Engineer: The surface our nanobody covers is a strand and neighbouring helices of a PqqD family protein from Bacillaceae.

Target: MDKYIRNEQYDVTTNFDNEWIILNTDRFTVTKINDIGGFCWTLLKQPQSVHTLTQAIKQEYVEVNESIEKDIHHFLSELLTLNLINYAS

Starting binder: QVQLVESGGGLVRTGGSLRLSCAASGSIVTILRSKWYRQAPGLQREWIATILYGFFDSYASSVEGRFTGSRENEETVYLYLNNLEPEDTAVYYCEVFISETEESYWGQGTQVTVSS

A model of the two together, with the target as the first chain:
């Protein structure tokens, strides 16, 4: 079971609505994470798996679609591509 | 069978705006993610944006603040191009991931030309 952790080397700005703005100066990208993504980003300060994120979302949100685990998998895969998270060992 | 139709390109002066459209056709389709690329004549294709609807959007720093992606509905996505410069002249491509097929599809590109 793969675990992931956010990459802390980049400048991060947050606003009042759990919205994160991340500047990746190595890749020259600006990423804005919000809504459920922002909730996950907060948890990724510690190692997380697709399973632990999915369970945390189900506990925090009243209504969660049945594809949420697949959506989280896509979310993490894209964040890896953007070098915003790393595998945790 | 899923097909993508790109539109919204054209000729615009420096400082102008365009709205690029990428629409999926076929049976029931849901676009979960769009990626946008551009290719100027004689150059390699350049990634410019990724939008994962409901989670995040990410942009190359060269277009951040000027370009914004959105989803009109499950079958149509837009890329808004504002404050265009001659250096933005390129063919723009969309790549979308469709939930029902679990595959990605490419549009054929739309030309954007920015004149001084």

Analyst: Every structure and outcome here is computed rather than measured. Numbering runs sequentially along each chain, not by an antibody scheme. Each mutant is compared with the baseline, the best design so far.

Engineer: I'm thinking about F55P for the binder. Worth it?

Analyst: Probably not; binding is predicted to fall sharply. F55, in CDR2, packs against target I36, G37, D71, I72 and F75 and shares a backbone hydrogen bond with N34. The mutant cannot be placed reliably, plausibly because proline lacks both the aromatic ring and a backbone NH.

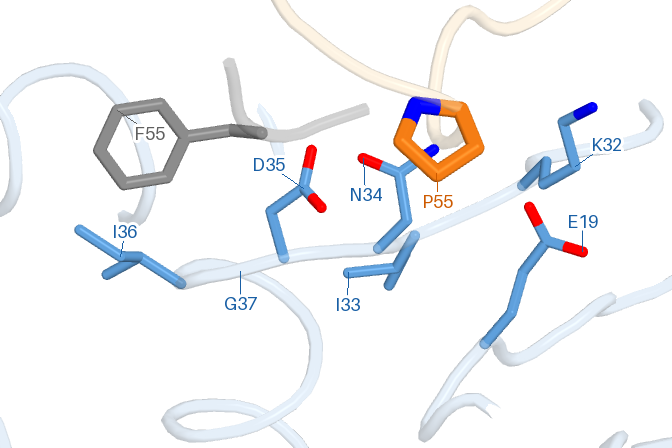
F55P laid onto the earlier pose near target N34, I36 and G37, with the old side chain gray, the new one orange and target residues blue. Each close-up shows one of several predicted models, with close polar atoms joined by dashes; some don't hold up in repeat predictions, and the text doesn't count them.

Engineer: Does F56R with E102Q weaken binding?

Analyst: Yes, greatly, in the prediction. F56 in CDR2 sits among target T31, I33, F75, E78, L79 and L82, while E102 in CDR3 forms a salt bridge with target K70. No dependable pose emerges. Putting a charge in a largely nonpolar patch could be responsible, as could neutralizing the glutamate.

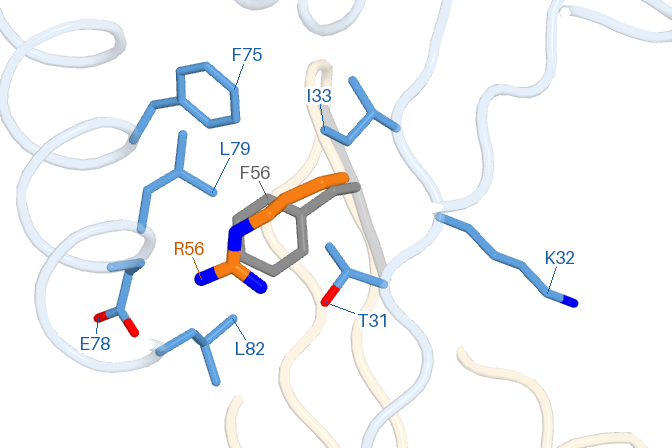
F56R beside target I33, F75, L79 and L82.

Engineer: Would the binder bind better or worse after L32Q and D57S?

Analyst: Better, as modelled, and this becomes the baseline. In CDR1, L32 grazes target D71, and Q32 grazes D71 and H74. In CDR2, position 57 keeps its backbone hydrogen bond to target K32. Glutamine may suit its polar neighbours, but these contacts hardly explain the gain, and neither swap can take the credit alone.

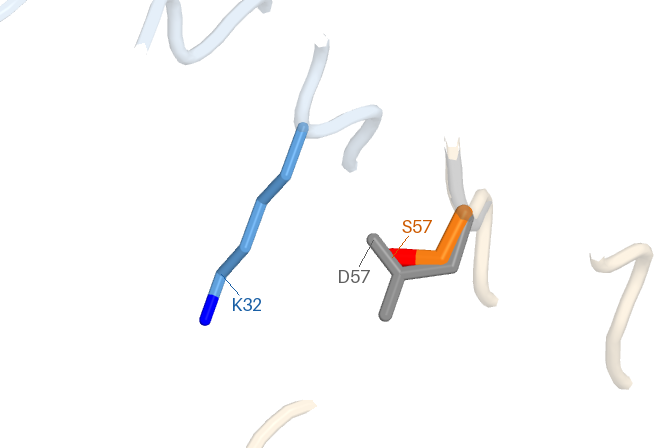
D57S beside target K32.

Engineer: Is F55S neutral as far as binding goes?

Analyst: No, it's predicted to be highly detrimental. Serine retains the backbone bond to target N34, but of the ring's packing partners only F75 remains. That suggests the backbone bond needs a large side chain alongside it.

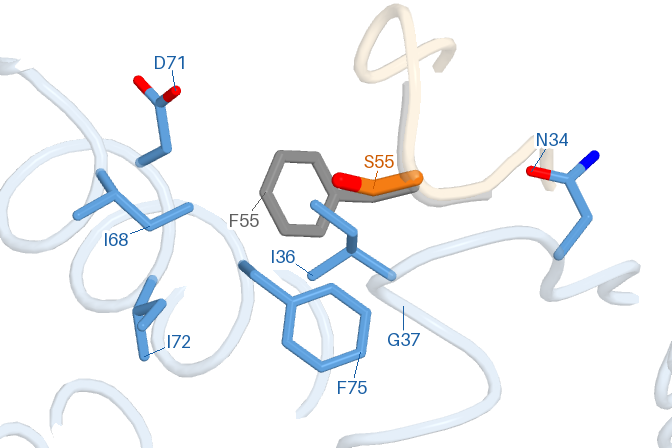
F55S among target N34, I36, I72 and F75.

Engineer: Would L52K with S99I bind any differently from the baseline?

Analyst: Yes, far more weakly, by prediction. L52 in CDR2 rests on target H74 and F75, whereas S99 in CDR3 only brushes target K70. The mutant's placement is uncertain, so new contacts can't be read. Losing leucine's nonpolar fit is one possibility, inseparable here from the other swap.

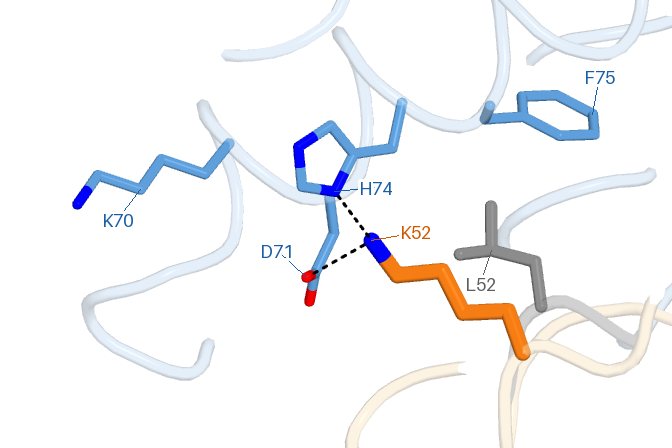
L52K near target H74 and F75.

Engineer: Would the F55W mutant bind better or worse than the baseline?

Analyst: Better, according to the prediction, so it is carried forward. Tryptophan keeps phenylalanine's contacts, including the backbone bond to target N34, and also reaches target I68. Its larger ring system probably fills this space between the helices more fully.

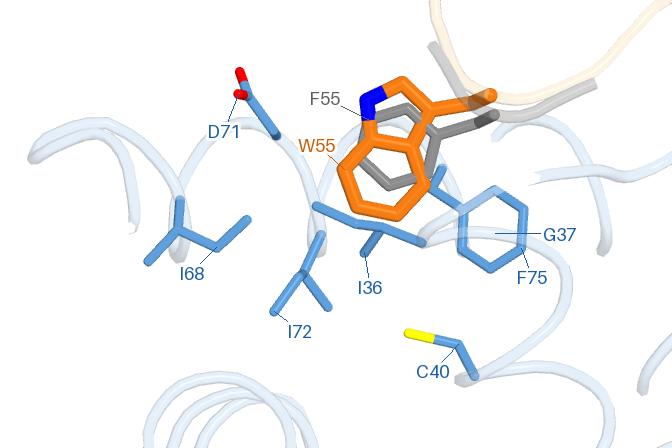
F55W among target I36, I68, I72 and F75.

Engineer: Is S58A worth making?

Analyst: Not for binding; no change is expected, and serine stays. This CDR2 residue hydrogen-bonds to target T31 and lies against T31 and L82. Alanine loses the bond but keeps the packing, so the hydroxyl seems dispensable.

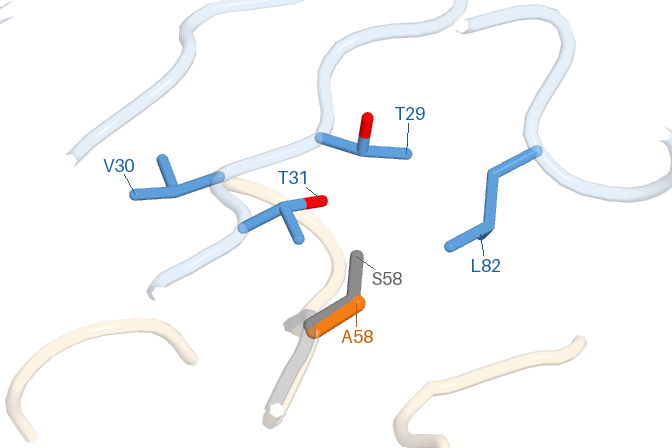
S58A beside target T31 and L82.

Engineer: Does R33K with S99L weaken binding?

Analyst: Yes, it is predicted to. R33 in CDR1 lies against target H74 and E78, forming a salt bridge with the latter. Lysine keeps the E78 contacts and trades packing on H74 for a hydrogen bond. Position 99 goes from skimming target K70 to resting on S67. Elsewhere, binder Q32, T50 and W55 gain contacts with target D71, E78 and C40 respectively, while binder W47 loses target L82. The contacts don't readily explain the decline.

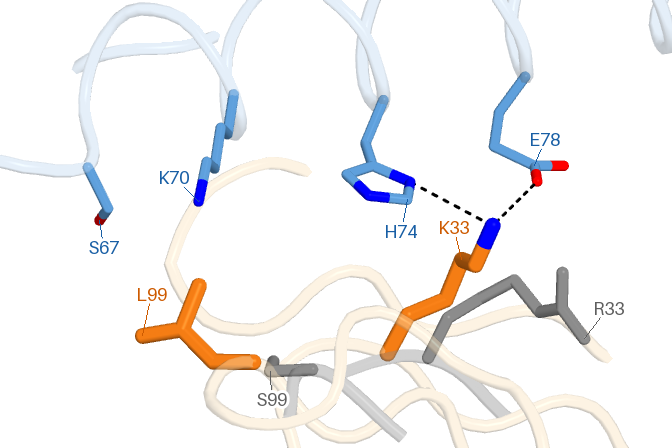
R33K and S99L with target S67, K70, H74 and E78.

Engineer: Better or worse after G54P and W55F?

Analyst: Much worse, the prediction says. G54 in CDR2 only just meets target N34 and D35; proline's backbone hydrogen-bonds to N34. Phenylalanine gives up tryptophan's packing on target G37 and I68, and binder F56 loses target L79. Undoing F55W probably contributes, and proline may also constrain the loop unfavorably.

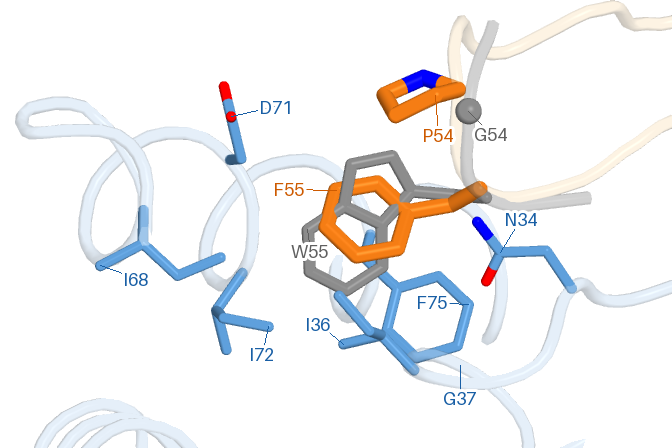
G54P and W55F near target N34, G37, I68 and F75.

Engineer: Is Y59W a neutral change?

Analyst: Yes, neutral as modelled, so tyrosine stays. Either residue at this CDR2 position pairs its backbone with target V30, and binder Q32 gains a hydrogen bond to target D71. A contact made through the main chain would explain why the ring can change.

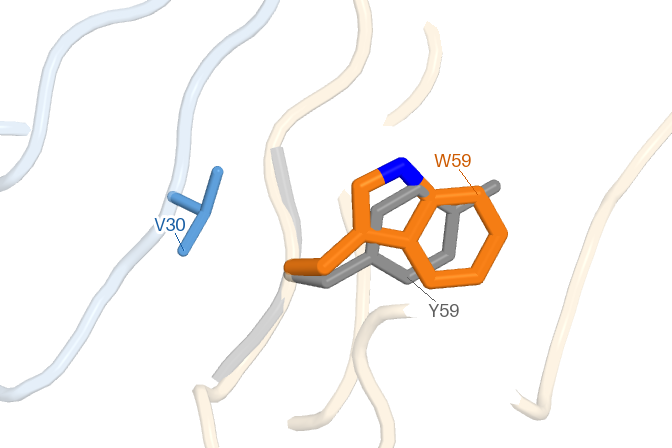
Y59W beside target V30.

Engineer: Would K35R with L52A make the binder bind any differently?

Analyst: Yes, it's expected to bind more weakly. Arginine preserves the salt bridge from CDR1 position 35 to target E78. Alanine loses leucine's hold on target H74 and F75 and makes no lasting contact. That loss is the likelier cause, though neither swap is isolated.

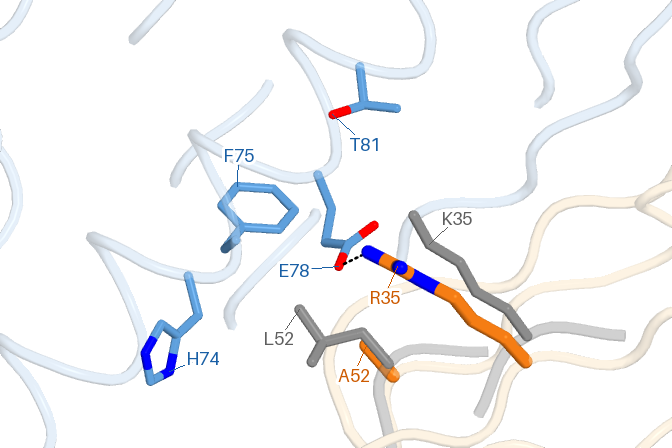
K35R and L52A with target H74, F75 and E78.

Engineer: Would the S58K mutant do better or worse than the baseline?

Analyst: Far worse in predicted binding. Lysine still touches target L82 but loses both the hydrogen bond and the packing with T31. Since alanine does without that bond, the trouble is probably a long, charged side chain in a tight spot.

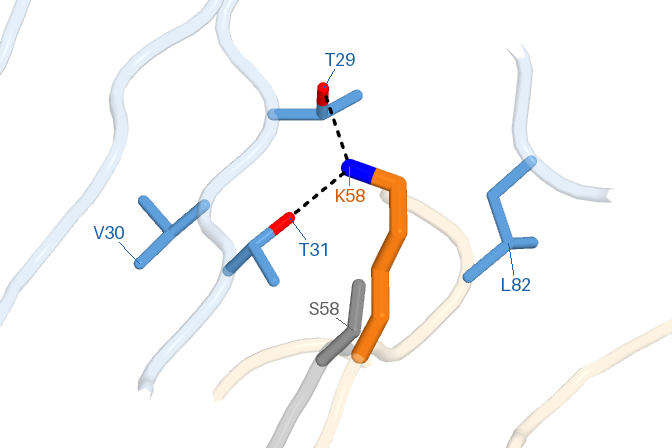
S58K beside target T31 and L82.

Engineer: What about W55H? Worth it?

Analyst: Probably not; a large drop in binding is predicted. Histidine holds the backbone bond to target N34 but packs only against D71, leaving I36, G37, I68, I72 and F75. Its ring seems too small and polar for this site.

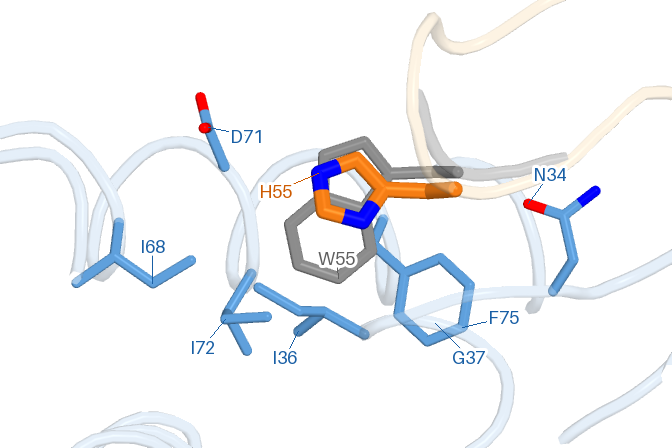
W55H among target I36, I68, D71 and F75.

Engineer: Does L52E with S57R weaken binding?

Analyst: Yes, severely, as computed. Position 52 stops packing on target H74 and F75 and brings a negative charge near E78. R57 keeps the backbone bond to target K32, leans on it and gains a salt bridge with target E19, but sits close to K32's positive charge. Binder G54 gains a backbone hydrogen bond to target N34, and binder F56 loses target L79. Repulsion at either swap and lost packing may outweigh the gains.

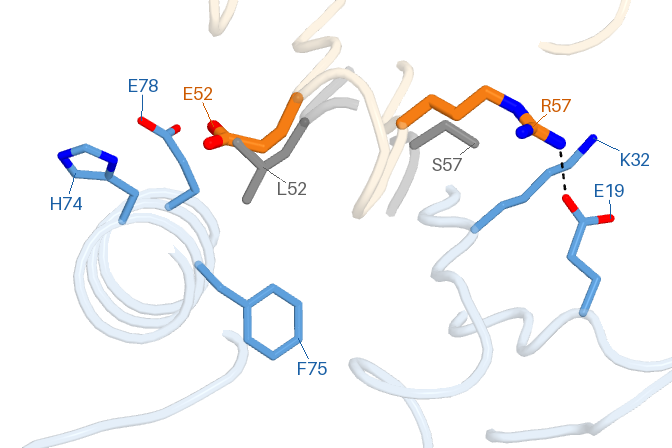
L52E and S57R with target E19, K32, F75 and E78.

Engineer: Would binding be better or worse after F56L?

Analyst: Better, by prediction, making this the baseline. Leucine keeps target T31, I33, F75 and L82 while releasing E78 and L79. Binder Q32 and G54 gain hydrogen bonds to target H74 and N34 respectively, binder L52 reaches target E78, and binder W55 loses target I72. A smaller nonpolar residue may let the surrounding loops settle more comfortably.

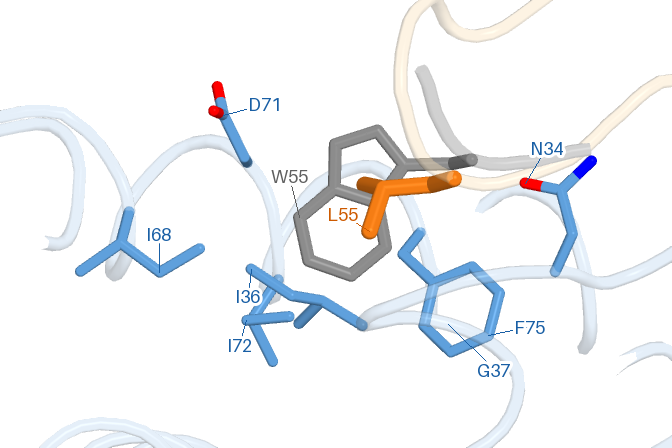
W55L among target N34, I36, D71 and F75.



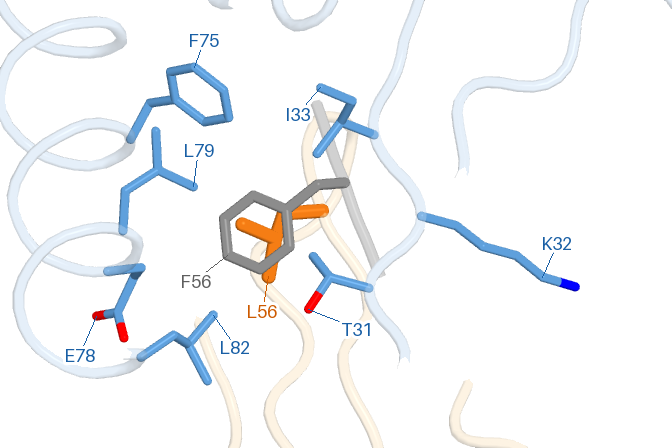
F56L among target T31, I33, F75 and L82.

Engineer: Going back to the mutant just before F56L, would W55L leave that earlier baseline's binding unchanged?

Analyst: No, it's predicted to be far worse, and tryptophan stays. Leucine keeps the backbone bond to target N34 and packing on I36, D71 and F75, but misses G37, I68 and I72. Binder R33, W47 and F56 also lose packing on target E78, L82 and L79 respectively. Being nonpolar is apparently not enough here without a broad ring.

Engineer: With F56L in the baseline, would F97M bind any differently?

Analyst: No, essentially no differently in the model, so phenylalanine stays. Both side chains rest on target H74 from CDR3, although binder Q32 loses its hydrogen bond and packing there. Methionine seems to offer an adequate nonpolar surface.

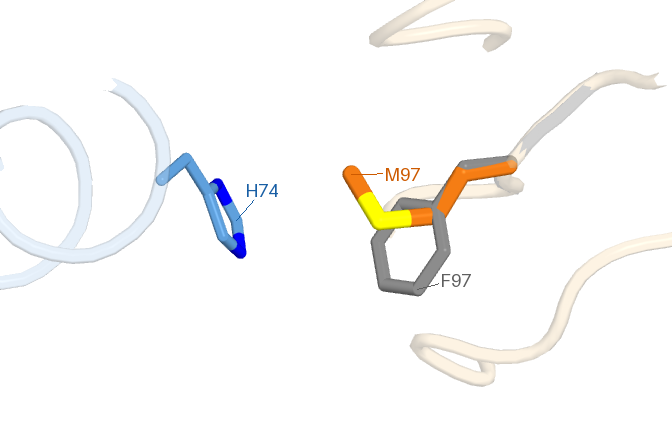
F97M beside target H74.

Engineer: Would the mutant with L52R and S57Q bind better or worse?

Analyst: Worse than the baseline, as predicted. Arginine keeps packing on target H74 and E78 and adds a salt bridge to E78, but loses F75. Q57 retains the backbone bond to target K32, while binder Q32 loses its contacts with target H74. The charge pair may not repay the lost packing, though the swaps aren't separated.

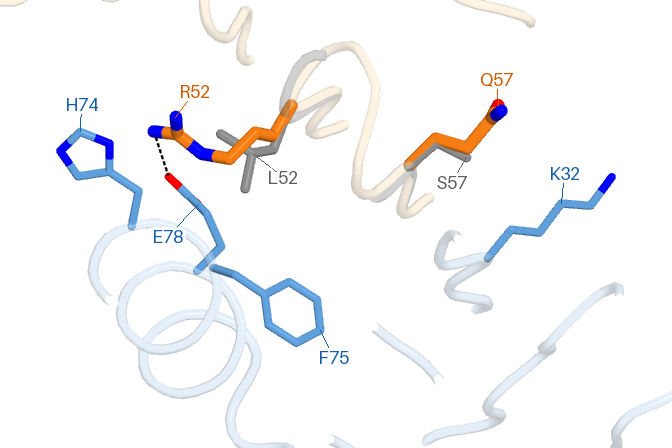
L52R and S57Q with target K32, H74, F75 and E78.

Engineer: Where does that leave the design?

Analyst: The best carries L32Q, F55W, F56L and D57S. It is predicted to bind far better than the start, with a confidently modelled interface.

Final binder: QVQLVESGGGLVRTGGSLRLSCAASGSIVTIQRSKWYRQAPGLQREWIATILYGWLSSYASSVEGRFTGSRENEETVYLYLNNLEPEDTAVYYCEVFISETEESYWGQGTQVTVSS

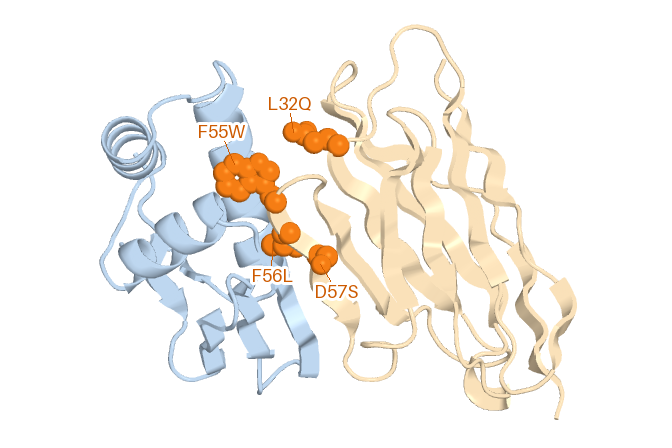
The whole final complex, with the target pale blue, the binder pale orange and the side chains that differ from the start as orange spheres.

Engineer: So what does this target want from a binder?

Analyst: The predictions favor a backbone running along the target's strand, with binder positions 55, 57, 59 and 61 bonded to target N34, K32, V30 and F28. They favor tryptophan at 55, leucine over phenylalanine at 56, and a small residue at 58. Q32 and S57 help as a pair. Binder R33 and K35 supply positive charges for target E78, while 59 and 97 tolerate the similar residues tried.

Leucine at 52, against target H74 and F75, looks worth keeping, though every replacement comes with another swap. The predictions argue against smaller residues or proline at 55, lysine at 58 and, less certainly, charges at 52 or 56 and proline at 54.